A surface that mixes exposed hydrocarbon with clustered charges poses a double problem for a binder. Nonpolar groups must be covered closely enough to exclude water, while any charged group that loses water needs a polar partner in return. The site considered here, on a polymerase beta nucleotidyltransferase domain-containing protein from Thermoprotei, was such a surface, and the binder was a nanobody of 119 residues.

Target sequence: MASARWCPLSEVETFRRLVKERLGSRVLVLTLFGSRAEGRSTAASDVDVAVLPAGGGVEERLALACDVAELASRAFGVPEDRVDIVFLDDESLPIELLFKAVAKGVLIYCRDAELYRDLRLRVTSEYLDFRVFKEKLGLTQAYLRALRRDLVGEGRGAAKGH

Starting nanobody: QVQLVESGGGLVQAGGSLRLSCGASGTSSIPRFMGWYRQASGKQRELVASILYNGMKLYADSVKGRFTISRDNAKNTVYLQMNSLKPEDTAVYYCKARGGSVDDREDYWGQGTQVTVSS

This is the structural model for those sequences.
């Protein structure tokens, strides 16, 4: 009579169920990211959640953030102030964070699997372009630091008439 | 049971600053968010700024860069620093707190404080 024990859902599966049941009409994509998505979490770890809303303005984002924080708190057994939420359509979101949230994150909910797949491809492509840009900028900055050292160095660039 | 008391409103010239305060009392739990709404004469009430229990802040586009919300959890008080005020910021400003759960929400409103910005 093994069915007399319900099999407890993992915290992630509990979160998936709660999000689907309570937020399904309001969200296009929701992912878990950070240490909990990467298998490095402790009981003290924050819960990092990324959300692509289905629509609405600032009021809906506020309502969504509150509701997501509550559901994550229930699922992971953490206080709501340990739940961090980012919105995937926030234009000020750094590409590294967007990549971490979408490509490295654990999918909790998506309304359309193709939408999520396309989002991951786009974010990954943009991240790789950024990595190349960042490497090139770092090389330029290193060159400029070396140039400044050479030009400001004692006695070289400021010839004294010797 | 939650009581919200606003203060800091008044008359100010355009370009000036005001700091609104909203203290919450009588709460048995920390509200999920606290924030500010405003209602200009003849208009619908609109969100200005809010801060969630987790520290996340949300602003209306019309006030971004000019207004700053902050929260003192020890005093259970939320503040709105309003800089570079414009005549269109003239309104009654209401403090709001949300408690309860997604299943049974409890919204509390203050009485409002008048902010008037003259040109």
């Amino acid at each position: 009579m093994a069915s007399a024990r319900w099999c407890p859902l993992s915290e992630v599966e509990t979160f998936r169920r709660l999000v689907k049941e309570r937020l399904g009409s309001r969200v296009l994509v929701l992912t878990l990211f950070g240490s909990r998505a990467e298998g490095r979490s402790t009981a003290a770890s924050d819960v990092d959640v990324a959300v692509l809303p289905a629509g609405g303005g600032v009021e809906e984002r506020l309502a969504l953030a509150c509701d997501v924080a509550e559901l994550a708190s229930r699922a992971f057994g953490v206080p709501e102030d340990r739940v961090d939420i980012v919105f995937l359509d926030d234009e000020s979101l750094p590409i590294e964070l967007l990549f971490k949230a979408v490509a490295k994150g654990v999918l909790i909910y998506c309304r359309d699997a193709e939408l999520y797949r396309d989002l991951r491809l786009r974010v990954t492509s943009e991240y790789l372009d950024f990595r190349v840009f960042k490497e090139k900028l770092g090389l330029t900055q290193a060159y400029l630091r070396a140039l400044r050292r050479d030009l400001v160095g004692e006695g070289r660039g400021a010839a004294k008439g010797h | 049971q939650v009581q919200l008391v606003e203060s800091g409103g008044g008359l100010v010239q355009a370009g000036g600053s005001l700091r609104l305060s909203c203290g919450a009392s009588g709460t048995s739990s920390i509200p999920r968010f606290m924030g500010w709404y405003r209602q200009a004469s003849g208009k619908q009430r609109e969100l200005v700024a809010s801060i969630l229990y987790n520290g996340m802040k949300l602003y209306a586009d019309s006030v971004k860069g000019r207004f700053t919300i902050s929260r003192d959890n020890a005093k259970n008080t939320v503040y709105l620093q309003m800089n570079s005020l414009k005549p269109e910021d003239t309104a009654v400003y209401y403090c709001k707190a949300r408690g309860g759960s997604v299943d049974d929400r409890e919204d509390y409103w203050g009485q409002g404080t008048q902010v008037t910005v003259s040109s």

Residues are numbered sequentially along each chain, not by an antibody convention. All structures and binding outcomes were computed from models of the complex, and none was measured.

The target presented a helical patch containing V58, L62, A65 and C66, with the acidic E59, D67, E70, E80 and D81 and the basic R22, R26, R61 and R74 around it. The nanobody met this site with all three CDR loops and with framework residues Y37 and L47. Each variant was made from, and compared with, the running best, initially the starting design.

## Variant 1: D103G

In the binder's CDR3, D103 formed salt bridges with target R22 and R74. Replacing it with glycine gave a variant that ranked worse. No reliable binding arrangement emerged, so new contacts could not be assigned, but losing the carboxylate that paired with these arginines was a likely cause.

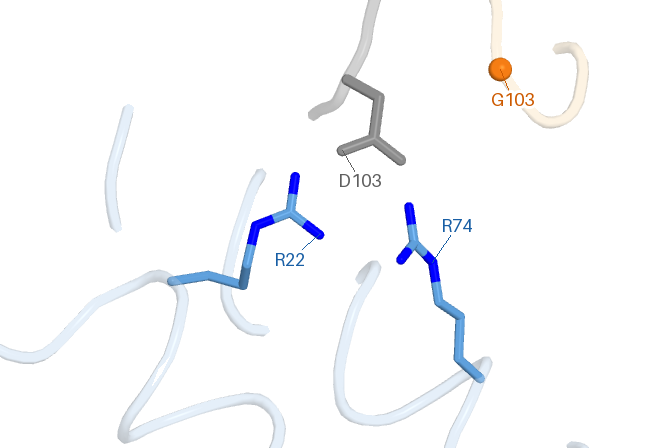
D103G near target R22 and R74, with the variant laid onto the earlier pose; in the close-ups, old side chains are gray, new ones orange and target residues blue. Only one of the repeated predictions is pictured each time, with dashes for its possible hydrogen bonds; the text follows the consensus of the predictions, so the two can differ.

## Variant 2: Y53W

Y53 in CDR2 lay against target E80 and D81. With tryptophan there, the ranking was essentially unchanged. The larger ring touched A69, D81 and I85 and hydrogen-bonded to the backbone of E80 and V83, while binder R105 gained salt bridges to E70 and E80. However, binder R32 lost its salt bridge to E70, and Y37 let go of E59. The gains and losses apparently offset each other, and tyrosine was kept.

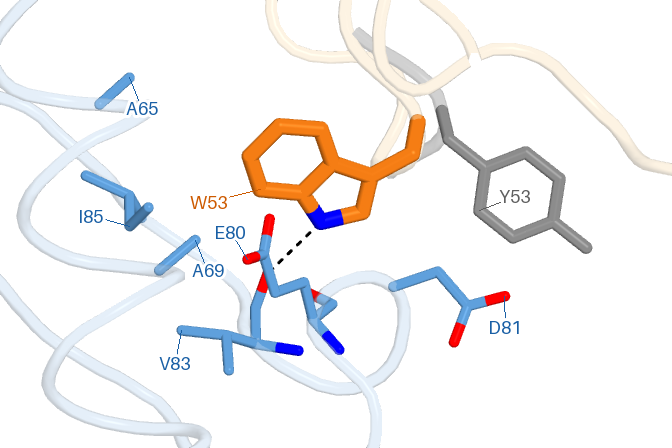
Y53W among target A69, E80, D81, V83 and I85, with the old binder laid onto the new pose.

## Variant 3: S101N

S101 in CDR3 only grazed target E70. The asparagine variant was inferior by the score, and its placement on the target was uncertain. So marginal a contact did not explain the decline, although the larger amide may have disturbed the loop that carried V102 and D103.

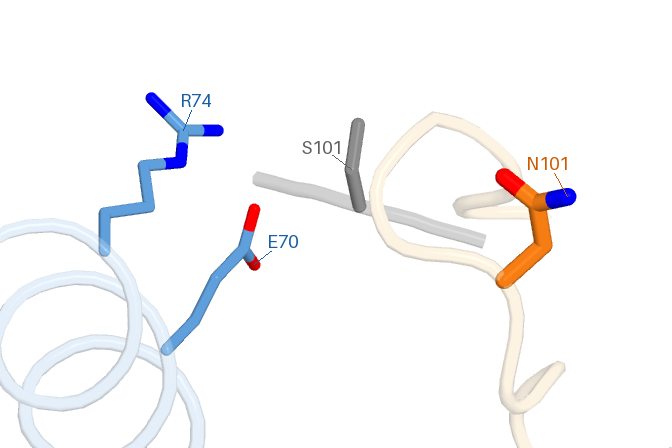
S101N beside target E70 and R74, with the variant laid onto the earlier pose.

## Variant 4: V102I

The side chain of binder V102 rested on target D67 and E70, and its backbone hydrogen-bonded to E70. Isoleucine was expected to enhance affinity greatly, and this variant became the running best. I102 preserved those interactions and also reached R22, while binder M56 gained contact with A65. Charged side chains have hydrocarbon stems, and the extra carbon probably covered these more fully while keeping the branched shape of valine.

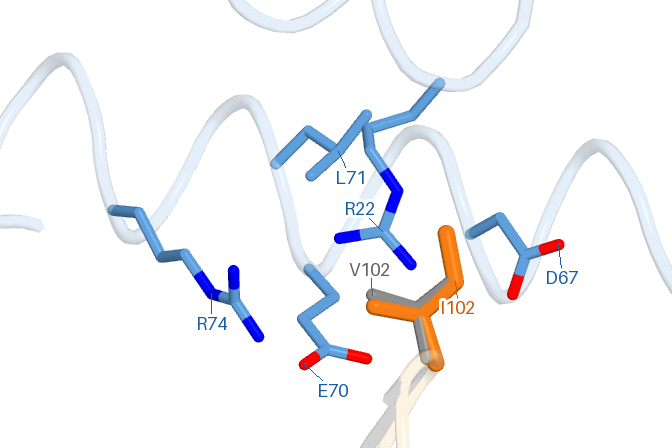
V102I among target R22, D67, E70, L71 and R74.

## Variant 5: Y53R

This change put arginine in place of the CDR2 tyrosine that lay against target E80 and D81. The variant ranked higher and was carried forward. R53 made only glancing contact with either residue, so packing did not account for the gain. A positive charge near these carboxylates may have supplied an attraction that neither tyrosine nor tryptophan could offer.

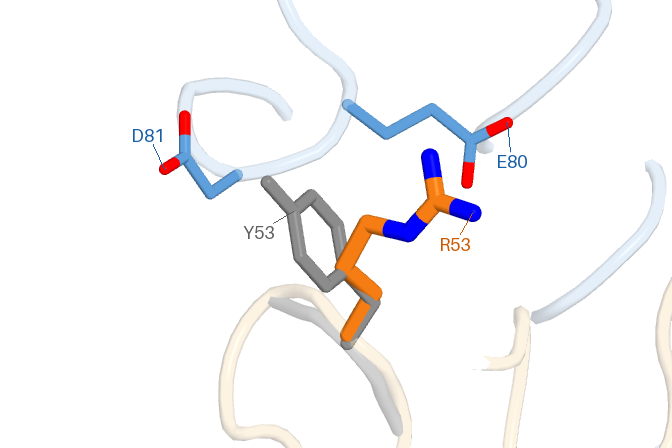
Y53R beside target E80 and D81.

## Variant 6: L58F

Binder L58, in CDR2, sat against target R61 and L62. Phenylalanine ranked lower, and leucine stayed. F58 retained contact only with L62. Elsewhere, binder R32 gained a salt bridge to D67 but lost the one to E80 and its packing on E70, F33 left C66, and N54 picked up A69 and E80. In this background, the ring seemed to be accommodated at the cost of rearranging other contacts.

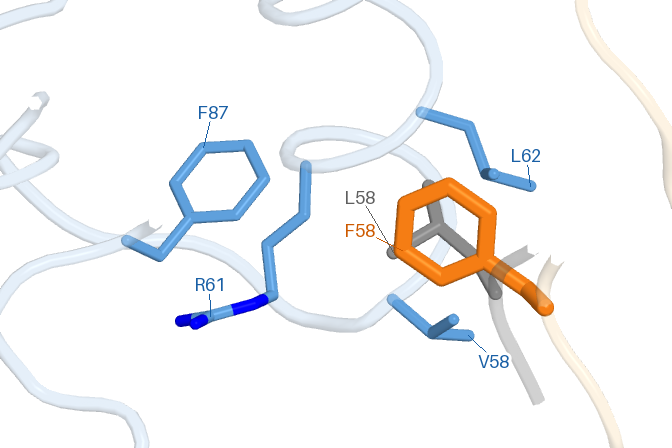
L58F near target V58, R61, L62 and F87.

## Variant 7: R32K/G99L/S101T

Three binder changes were made together. R32 in CDR1 had touched target C66 and E70 and formed salt bridges with E70 and E80; in CDR3, G99 had no persistent target contact and S101 brushed E70. The combination was superior by the score and became the running best. K32 kept the salt bridges and the C66 contact, L99 made no lasting contact, and T101 still only brushed E70. In this model, R53 also formed a salt bridge with E80. The gain could not be assigned to any one change.

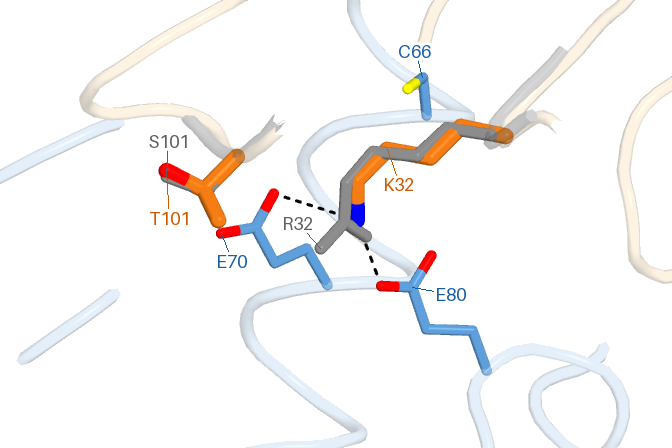
R32K and S101T with target C66, E70 and E80.

## Variant 8: D103G

Glycine was tried again at position 103, where the binder's aspartate still paired with target R22 and R74. The change was expected to reduce affinity and was discarded. This time the complex could be interpreted: G103 made no stable contact, and a new contact between binder I102 and target L71 did not compensate. A decline in two backgrounds supported the inference that the charge pairing mattered.

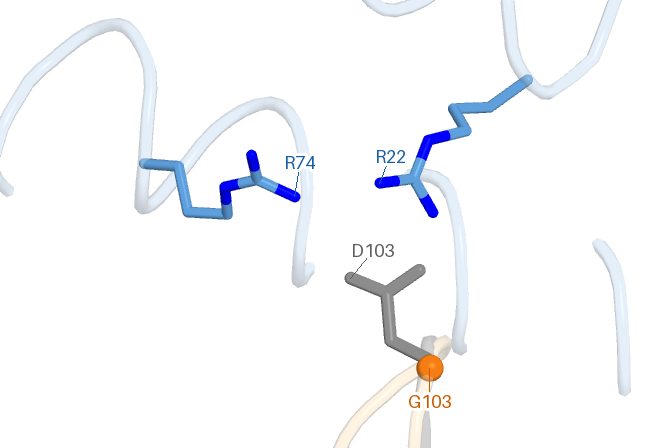
D103G beside target R22 and R74.

## Variant 9: F33M

F33 in CDR1 covered target L62 and C66. Methionine in its place ranked worse. M33 touched the same residues, and binder L58 gained V58, but K32 lost C66, L52 lost L62, and the salt bridge from R53 to E80 disappeared. A flexible chain probably filled this space and supported its neighbors less well than a flat, rigid ring.

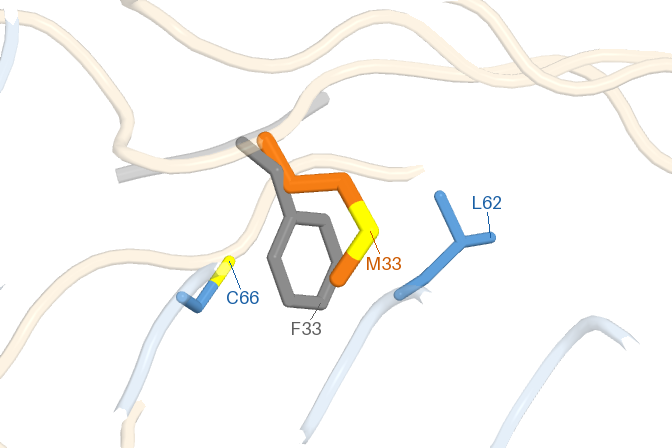
F33M against target L62 and C66.

## Variant 10: K32R

Binder K32 touched target C66 and formed salt bridges with E70 and E80. Restoring arginine made no appreciable difference to the ranking, so lysine remained. R32 made the same interactions and added packing on E70. Either positive side chain appeared to serve, which suggested that R32K had contributed little to variant 7.

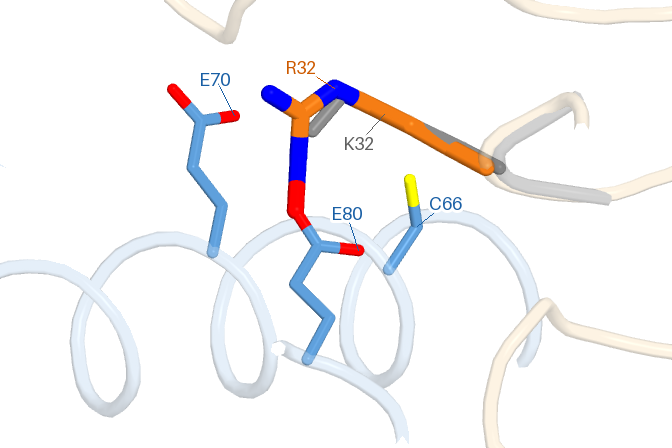
K32R with target C66, E70 and E80.

## Variant 11: L58F

The binder leucine next to target R61 and L62 was again changed to phenylalanine, now with K32, L99 and T101 present. The variant ranked about level with the running best and was not adopted. F58 spread across V58, R61, L62, A65 and F87, but binder L52 lost L62 and R53 lost its salt bridge to E80. The cost of the ring seemed to depend on the background, and even this broader contact brought no net benefit.

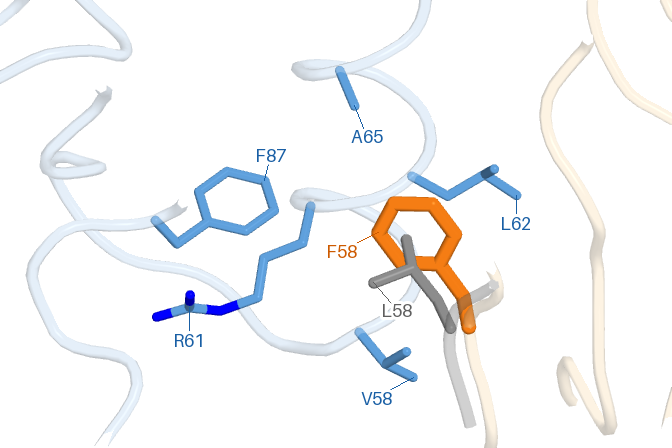
L58F among target V58, R61, L62, A65 and F87.

## Variant 12: F33Y

Tyrosine added a hydroxyl to the binder ring that covered target L62 and C66. By the score, the variant was neither superior nor inferior, and F33 was retained. Y33 kept the same partners, while binder R53 exchanged its salt bridge to E80 for contact with D81. Set beside the methionine result, this pointed to the aromatic ring as the useful feature.

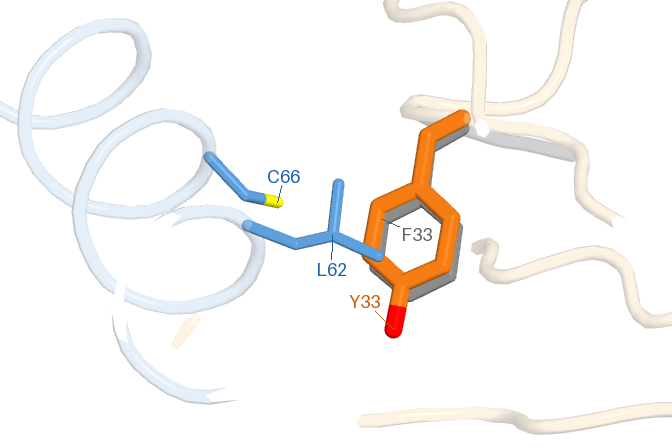
F33Y against target L62 and C66.

## Variant 13: T101S

Binder T101, which only skimmed target E70, was returned to serine. The ranking scarcely moved, and threonine stayed. S101 lightly touched E70 and R74, and binder M56 gained I85. Either small hydroxyl side chain seemed acceptable. Since neither this reversal nor K32R had a clear cost, G99L may have contributed to variant 7, perhaps through loop shape, but it was never tested alone.

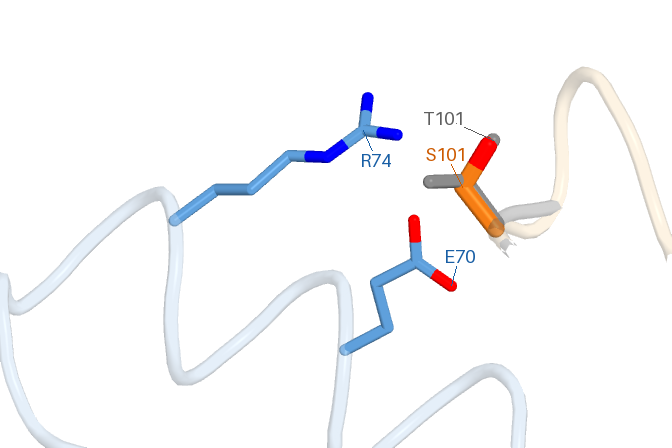
T101S near target E70 and R74.

## Variant 14: L52F

L52 in CDR2 nestled against target L62, A65 and C66. The phenylalanine variant was inferior by the score. F52 reached no additional residue, binder M56 lost F87, and R53 traded its salt bridge to E80 for contact with D81. That trade had been harmless in variant 12, so crowding by the larger ring was the more plausible explanation.

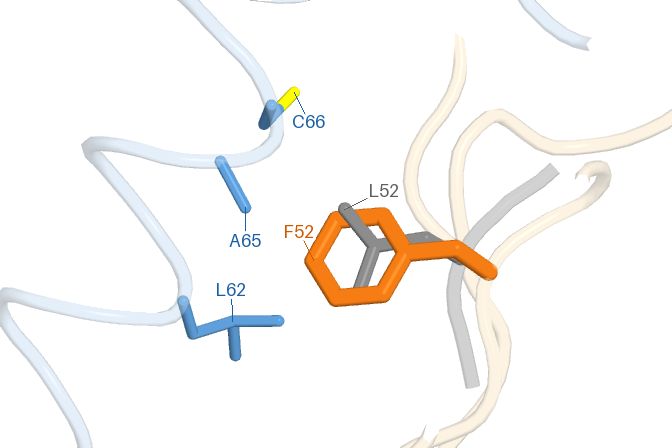
L52F against target L62, A65 and C66.

## Variant 15: Y59D

Binder Y59, at the end of CDR2, had only a faint contact with target V58. Aspartate left the expected affinity much the same and was not carried forward. D59 was just as peripheral, which probably explained why so different a side chain was tolerated.

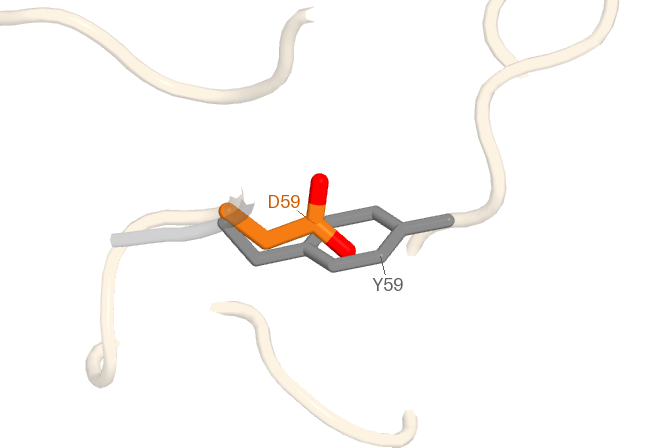
Y59D, with no target residue close enough to be drawn.

## Variant 16: S50W/L52H/T101R

In CDR2, S50 touched target L62, and L52 touched L62, A65 and C66; in CDR3, T101 lay at the edge of E70. With tryptophan, histidine and arginine in these respective positions, the variant ranked far worse, and no dependable complex was obtained. Bulk at 50, polarity at 52 or a long charged chain at 101 could each have disrupted the fit, but their effects could not be separated.

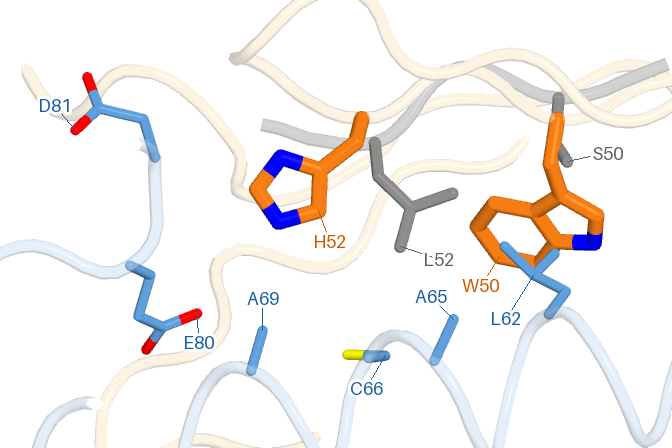
L52H and S50W near target L62, A65, C66, A69, E80 and D81, with the variant laid onto the earlier pose.

## Variant 17: G55R

G55 in CDR2 had no consistent contact with the target. The arginine variant ranked about the same, and glycine was kept. R55 came only into slight contact with target D81. With R53 already beside this acidic loop, a further positive charge may have had little to add.

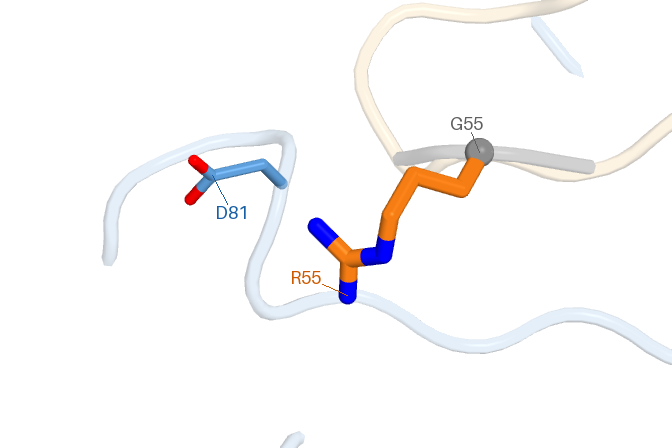
G55R near target D81.

## What the predictions favored

The best design overall was variant 7, carrying R32K/Y53R/G99L/S101T/V102I. It ranked far higher than the starting nanobody, and its interface was modeled with confidence.

Final nanobody: QVQLVESGGGLVQAGGSLRLSCGASGTSSIPKFMGWYRQASGKQRELVASILRNGMKLYADSVKGRFTISRDNAKNTVYLQMNSLKPEDTAVYYCKARLGTIDDREDYWGQGTQVTVSS

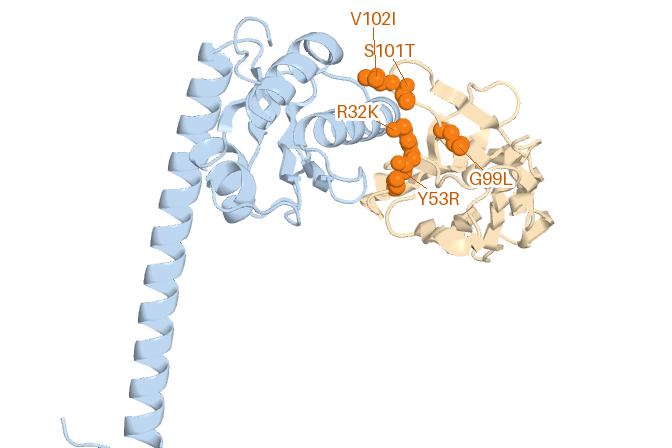
The final complex, with the target pale blue, the binder pale orange and side chains that differ from the start as orange spheres.

On the target's nonpolar patch around L62 and C66, the predictions favored an aromatic ring at binder position 33 and leucines at 52 and 58. Binder L47, S50 and M56 extended this packing, Y37 hydrogen-bonded to target E59, and N54 to the backbone of V83, although none of these was varied alone.

Around the patch, they favored complementary charges: lysine or arginine at 32 for target E70 and E80, arginine at 53 near E80, and aspartate at 103 for R22 and R74. In CDR3, isoleucine at 102, lying across target R22, D67 and E70, gave the largest predicted gain, and serine or threonine suited 101.

The changes to avoid were removal of the carboxylate at 103, methionine at 33, asparagine at 101, phenylalanine at 52 and the combination S50W/L52H/T101R. Phenylalanine at 58 was neutral at best, and the charges tried at the peripheral positions 55 and 59 added nothing. Overall, the models favored snugly fitted nonpolar side chains with well-placed charges around them.